Fitting a minibinder to methylmalonyl-CoA epimerase

A protein surface that mixes greasy side chains, acidic groups and exposed backbone poses a chemical problem: covering nonpolar atoms pays, but taking water away from polar ones has a cost. We meet such a site on methylmalonyl-CoA epimerase, our target, faced by two helices of a 94-residue minibinder.

Target sequence: MGFAVKDLDAAVRLYHDVFGLRPLHRWHAADDGMEAVSFQVGDVEIELMQPTTEDSPIARFIAKRGEGIHHVAYKVDDVGEALHKAAEAGVETIDKQPRRGGDGKTRVGFLHPKSTMGVLTELEQDVDRSP

Starting binder: SNKRAATYTVLVMMAQELLHQLFTAVGKMAKTTDPKEIARLQGVLDEIEELFNRLMKFMKDNGFKPDDQMADLIKQFQDLLPEAKKMMKELKGQ

Backbone model:
Amino acid sequence: MGFAVKDLDAAVRLYHDVFGLRPLHRWHAADDGMEAVSFQVGDVEIELMQPTTEDSPIARFIAKRGEGIHHVAYKVDDVGEALHKAAEAGVETIDKQPRRGGDGKTRVGFLHPKSTMGVLTELEQDVDRSP
Amino acid sequence: SNKRAATYTVLVMMAQELLHQLFTAVGKMAKTTDPKEIARLQGVLDEIEELFNRLMKFMKDNGFKPDDQMADLIKQFQDLLPEAKKMMKELKGQ
Repeated sequence: MGFAVKDLDAAVRLYHDVFGLRPLHRWHAADDGMEAVSFQVGDVEIELMQPTTEDSPIARFIAKRGEGIHHVAYKVDDVGEALHKAAEAGVETIDKQPRRGGDGKTRVGFLHPKSTMGVLTELEQDVDRSP
Repeated sequence: SNKRAATYTVLVMMAQELLHQLFTAVGKMAKTTDPKEIARLQGVLDEIEELFNRLMKFMKDNGFKPDDQMADLIKQFQDLLPEAKKMMKELKGQ
């Protein structure tokens, strides 16, 4: 899960102090206007995301919806196949074709929140650097 | 205050994640007979239960009262966790 927060450092402290969780990674996604921290929780890596610019997508989400769940992400073997199967099942897709993830190391495709209980859903595939 | 509201938001976020993890673990338990996977899933259940217990203790110690959303998340977790433990016991015995 990706969570939009106003104060990343305060949220990280709470995850540590209350839950005993330590960050895996911290990075600045300048192109997306955010800073993020990840944690491992059970089987899933979660992300906390703070806006770094007022016009970033995360800033707009917080202004409209407040802090909370921004998206869920699912690892899939083939994003193109997963998007096609979702469309066949009547799930509205934002992306018709896979696109490059923000880290340059993934292929991604988004399902429209209208079909997924109001939560933006990302299908994510790690890109093998062979061919 | 602002800090207290921000803290409560983090608590709700963790409750949502823990319930999601519990549903995910139950689904995986229903699909496996592999002893290594069963042992791994036991570890996952233990972790998410511990995190839930920390959540509940922190709310109690700091006077956070659940709203309707949080109360629903807590109830779903408390209802499902015993069933997940029962499934795990059956997997280990069979």

Every structure here, and every gain, loss or tie, is a computational estimate rather than a measurement. Each step makes one mutation in the current lead, the best binder so far, and is judged against it.

Step 1. Binder Arg54, on the second helix, rests against target Phe19. Would you call tyrosine in place of Arg54 a gain or a loss for binding?

Result: A large predicted loss. The binder can no longer be placed reliably. Perhaps a rigid ring cannot fit where a flexible chain lies.

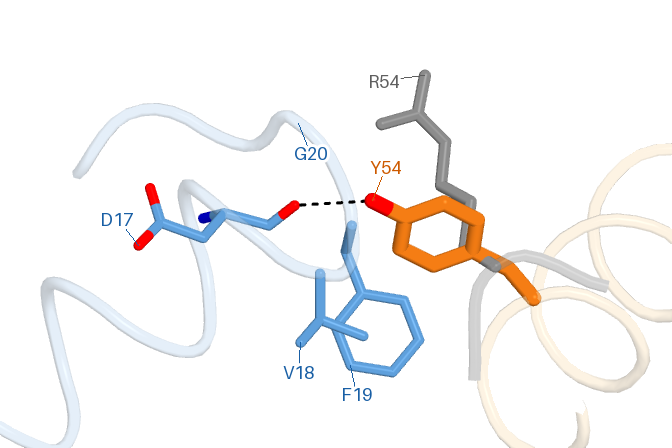
Tyrosine (orange) in place of Arg54 (gray), with target Val18, Phe19 and Gly20 (blue). These views use one predicted model apiece and draw its polar contacts as dashes; the text goes by what most predictions agree on, which may be fewer bonds.

Step 2. Binder Gln16, on the first helix, touches target Ile69. How would you tag valine in place of Gln16: better, worse or tie?

Result: Far worse, by the prediction. No dependable arrangement emerges, so contacts cannot explain it, though valine's reluctance to form helices may contribute.

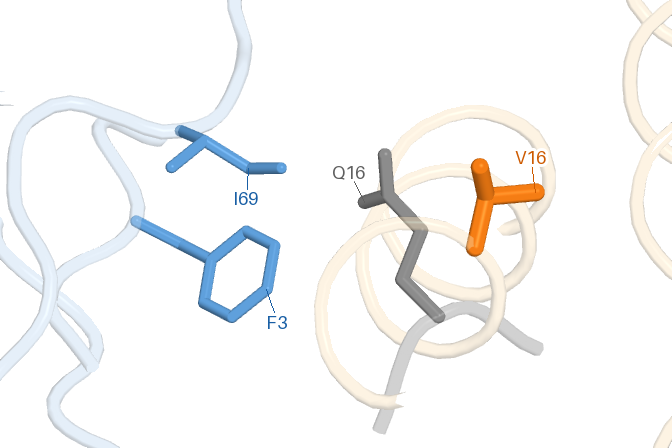
Valine in place of Gln16, with target Phe3 and Ile69.

Step 3. Binder Met13, on the first helix, lies against target Phe3, Val5 and Gly68. Does arginine in place of Met13 help or hurt?

Result: It is predicted to hurt. The new contacts are uncertain, but a charge probably suits this nonpolar patch poorly.

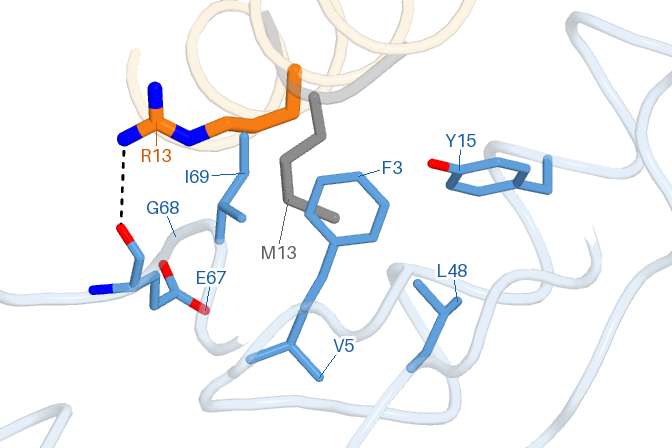
Arginine in place of Met13, with target Phe3, Val5 and Gly68.

Step 4. Next door, binder Met14 meets target Tyr15 and Phe19. With phenylalanine in place of Met14, does the binder hold on as well as before?

Result: No, it is expected to hold less well. Its position becomes unclear. Methionine may bend around these target rings in a way that another ring cannot.

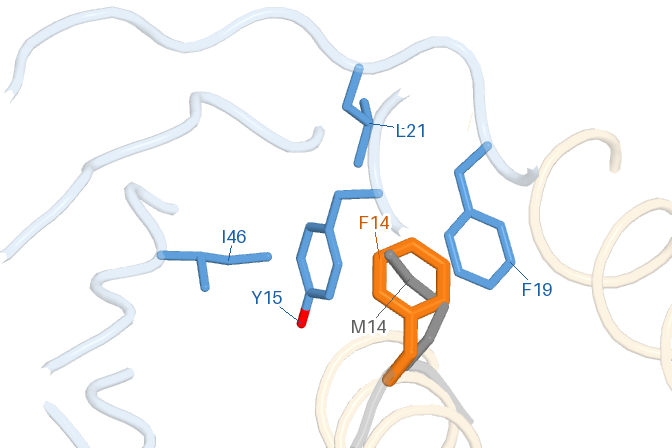
Phenylalanine in place of Met14, with target Tyr15 and Phe19.

Step 5. Farther along the first helix, binder Gln21 touches target Val41, Gly42 and Val44 and hydrogen-bonds to the backbone of Val41 and Asp43. Is tryptophan in place of Gln21 a gain or a loss?

Result: Seemingly neither; the prediction is a wash. Tryptophan keeps the packing and trades the backbone bonds for a hydrogen bond to target Asp43. Contacts elsewhere come and go, and the changes may cancel. The current lead stays.

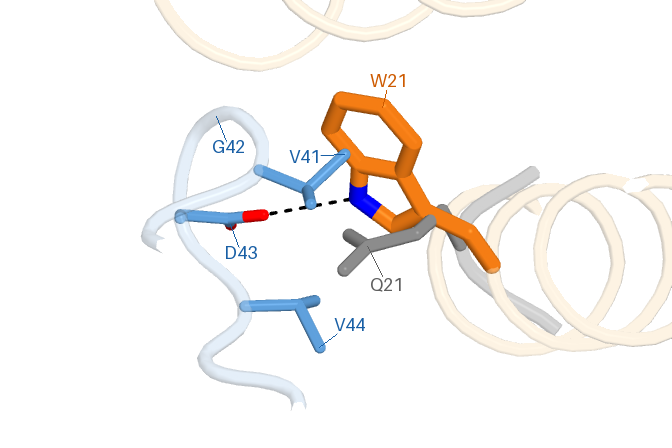
Tryptophan in place of Gln21, with target Val41 through Val44.

Step 6. Binder Glu17, on the first helix, sits against target Val41 and Ile46. Is isoleucine in place of Glu17 better, worse or a tie?

Result: Far better, as computed. Isoleucine keeps both partners and adds target Phe3 and Tyr15, while binder Leu11 reaches target Phe19. The likely reason is that a hydrocarbon covers this greasy patch without the cost of burying a charge. This variant becomes the current lead.

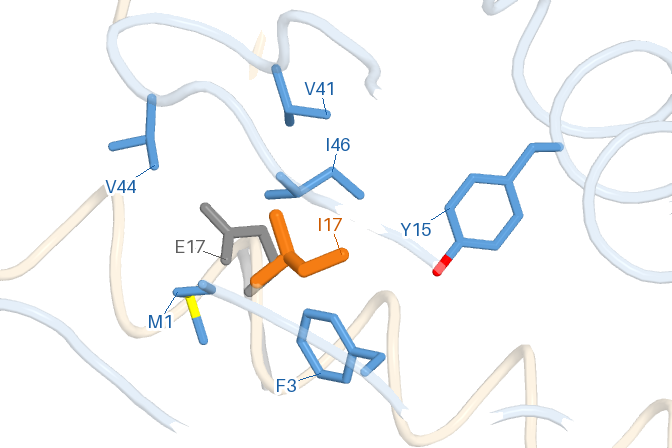
Isoleucine in place of Glu17, with target Phe3, Tyr15, Val41 and Ile46.

Step 7. Return to binder Met14, beside target Tyr15 and Phe19. Does glutamate in place of Met14 help or hurt?

Result: It hurts predicted binding badly. There is no trustworthy complex to inspect, but a carboxylate among these rings would probably give up water for little return.

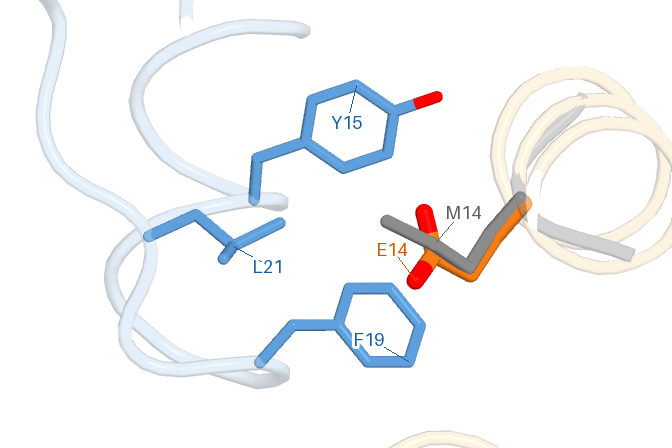
Glutamate in place of Met14, with target Tyr15, Phe19 and Leu21.

Step 8. Binder Phe58, on the second helix, leans on target Val18. With tyrosine in place of Phe58, does the binder hold on as well?

Result: Yes, about as well in the model. The ring still meets target Val18, and the backbone of binder Val10 gains a hydrogen bond to target Tyr15. The hydroxyl seems to add little, and Phe58 stays.

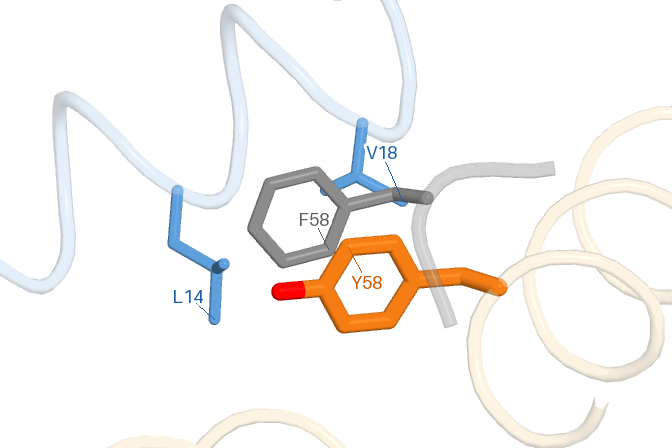
Tyrosine in place of Phe58, with target Leu14 and Val18.

Step 9. At that same contact with target Val18, is arginine in place of Phe58 a gain or a loss, in your view?

Result: A predicted loss. Arginine still touches Val18, but binder Val10 leaves target Ala11 and binder Met13 leaves target Gly68. A ring may seat this end of the binder better than a charged chain does.

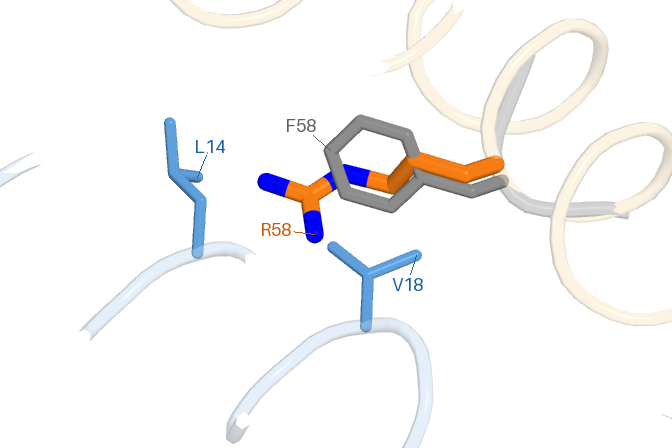
Arginine in place of Phe58, with target Leu14 and Val18.

Step 10. Binder Met13 now touches target Phe3, Val5, Glu67 and Gly68. Which tag fits lysine in place of Met13: better, worse or tie?

Result: Far worse in the calculation. Lysine retains only Phe3, forms no salt bridge with Glu67, and neighboring binder residues lose contacts too. As with arginine, charge seems unwelcome here.

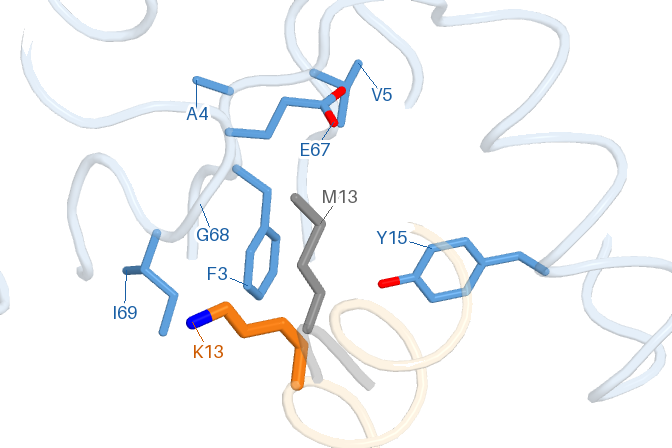
Lysine in place of Met13, with target Phe3, Val5, Glu67 and Gly68.

Step 11. Binder Val10, on the first helix, faces Ala11, Leu14 and Tyr15 on a target helix. Does anything change for binder Met14, one turn away against target Tyr15 and Phe19, with tryptophan in place of Met14: does it help or hurt?

Result: It is computed to hurt greatly. The binder finds no convincing placement. Taken with phenylalanine, this suggests that shape and flexibility matter here as well as greasiness.

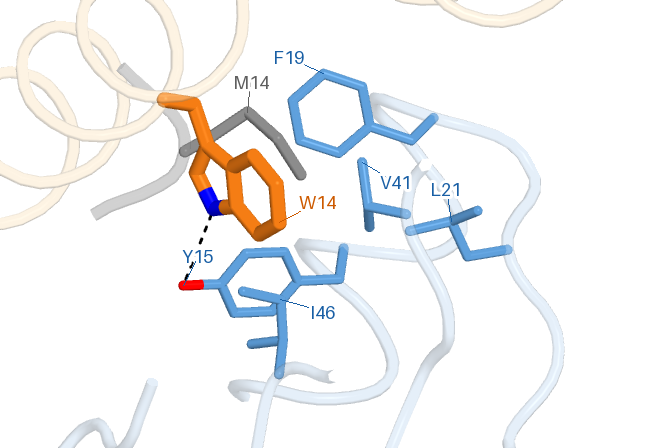
Tryptophan in place of Met14, with target Tyr15, Phe19 and Leu21.

Step 12. Binder Val10 contacts target Ala11, Leu14 and Tyr15. With leucine in place of Val10, does the binder hold on as well as before?

Result: Yes, and it is predicted to hold better. Leucine keeps Ala11 and Leu14 and meets Tyr15 through a backbone hydrogen bond. Binder Phe58 gains target Leu14, although other contacts lapse, including binder Gln16 with target Ile69. Leucine's longer reach and liking for helices may both help. It joins Ile17 in the current lead.

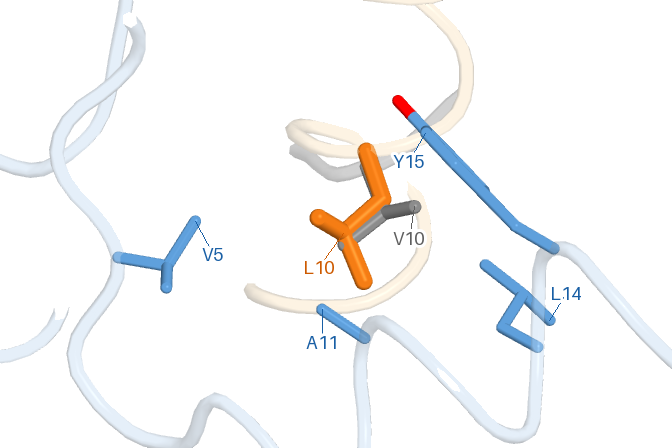
Leucine in place of Val10, with target Ala11, Leu14 and Tyr15.

Step 13. Binder Arg54 still rests on target Phe19. Would you expect a gain or a loss from lysine in place of Arg54?

Result: Neither; a computed wash. Lysine keeps the contact, plausibly because it offers a similar flexible stalk. Arg54 stays.

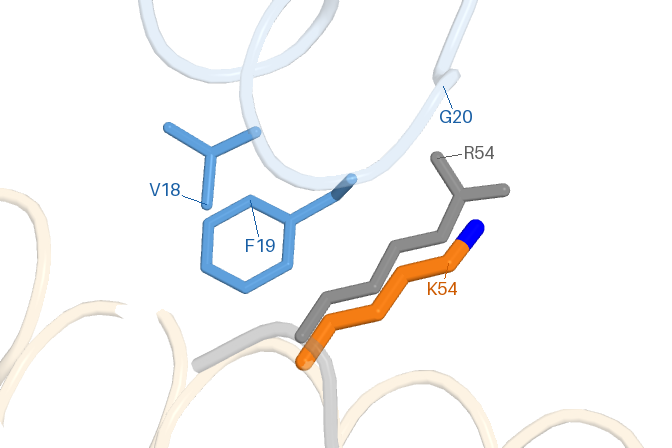
Lysine in place of Arg54, with target Val18, Phe19 and Gly20.

Step 14. Binder Gln21 lies along target Val41 through Val44, hydrogen-bonding to the backbone there. Better, worse or tie for alanine in place of Gln21?

Result: Better, as modelled. Alanine loses those bonds and touches only Val41, but binder Thr24 now meets target Val44 and binder Lys28 settles against target Asp43. A small side chain may let the helix sit closer, and glutamine's bonds may barely repay the water they displace. Ala21 enters the current lead.

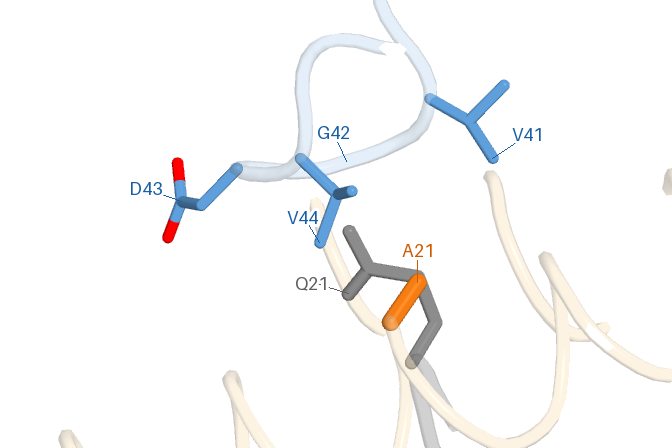
Alanine in place of Gln21, with target Val41 through Val44.

Step 15. Binder Arg54 now both touches target Phe19 and hydrogen-bonds to its backbone. Does glutamine in place of Arg54 help or hurt?

Result: Neither, by the prediction. The packing survives and the bond does not, suggesting that neither bond nor charge is essential. Arg54 is retained.

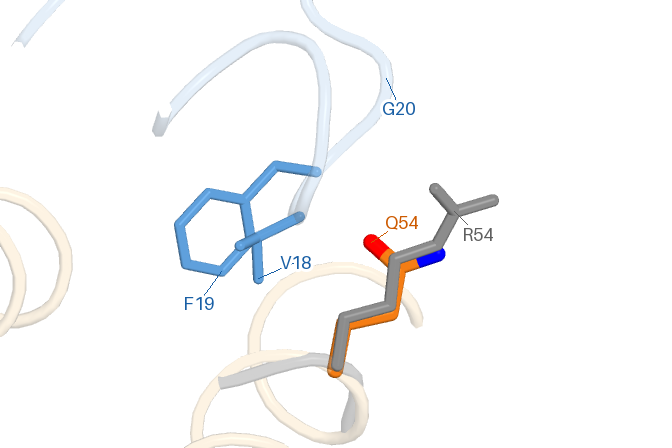
Glutamine in place of Arg54, with target Val18, Phe19 and Gly20.

Step 16. Binder Ile17 covers target Phe3, Val41 and Ile46. Is the hold as good with arginine in place of Ile17?

Result: No, the predicted hold is weaker. Arginine reaches target Met1, Phe3, Val44 and Ile46 and hydrogen-bonds to the Glu45 backbone, while binder His20 loses target Met1. The added contacts probably cannot pay for burying a charge, so Ile17 stays.

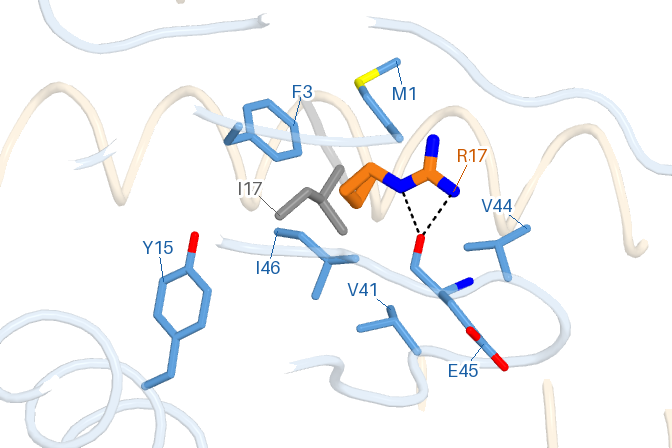
Arginine in place of Ile17, with target Met1, Phe3, Glu45 and Ile46.

Step 17. Binder Glu47, on the second helix, hydrogen-bonds to the backbone of target Gly42. Is glutamine in place of Glu47 a gain or a loss?

Result: A predicted wash. Glutamine also bonds to that backbone, so the charge appears dispensable. Glu47 stays.

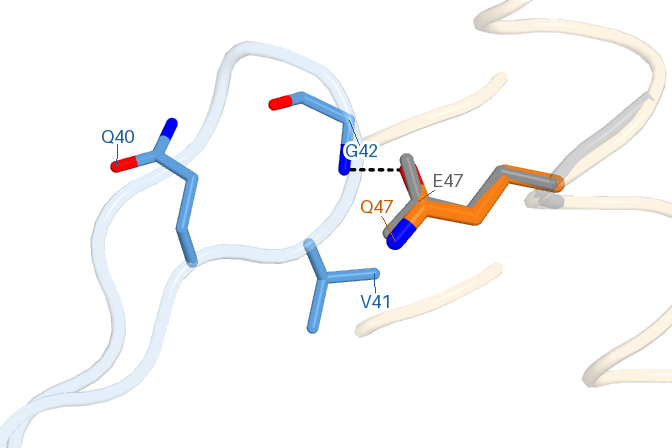
Glutamine in place of Glu47, with target Gln40, Val41 and Gly42.

The best design overall carries Leu10, Ile17 and Ala21. It is predicted to bind far better than the start, and its interface is modelled with confidence.

Final binder: SNKRAATYTLLVMMAQILLHALFTAVGKMAKTTDPKEIARLQGVLDEIEELFNRLMKFMKDNGFKPDDQMADLIKQFQDLLPEAKKMMKELKGQ

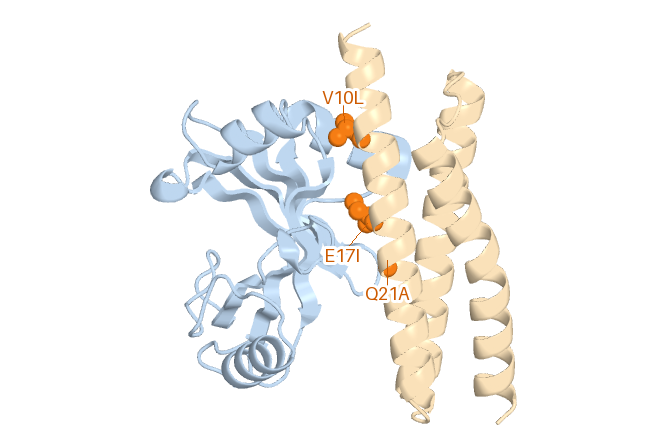
The final complex, with the target pale blue, the binder pale orange and the side chains that differ from the start as orange spheres.

What, then, does this target want? The predictions favor a nonpolar face on the binder's first helix: leucine at 10 against target Ala11 and Leu14, flexible methionines at 13 and 14 against target Phe3 and Phe19 respectively, isoleucine at 17 over target Val41 and Ile46, and a small alanine at 21.

On the second helix they favor an aromatic ring at 58, a flexible chain at 54 and a hydrogen-bonding group at 47. Binder Lys28 and Arg40 form salt bridges with target Asp43, though no step tests them. The predictions argue against charge at 13, 14 or 17, arginine at 58, bulky rings at 14 or 54, and valine at 16.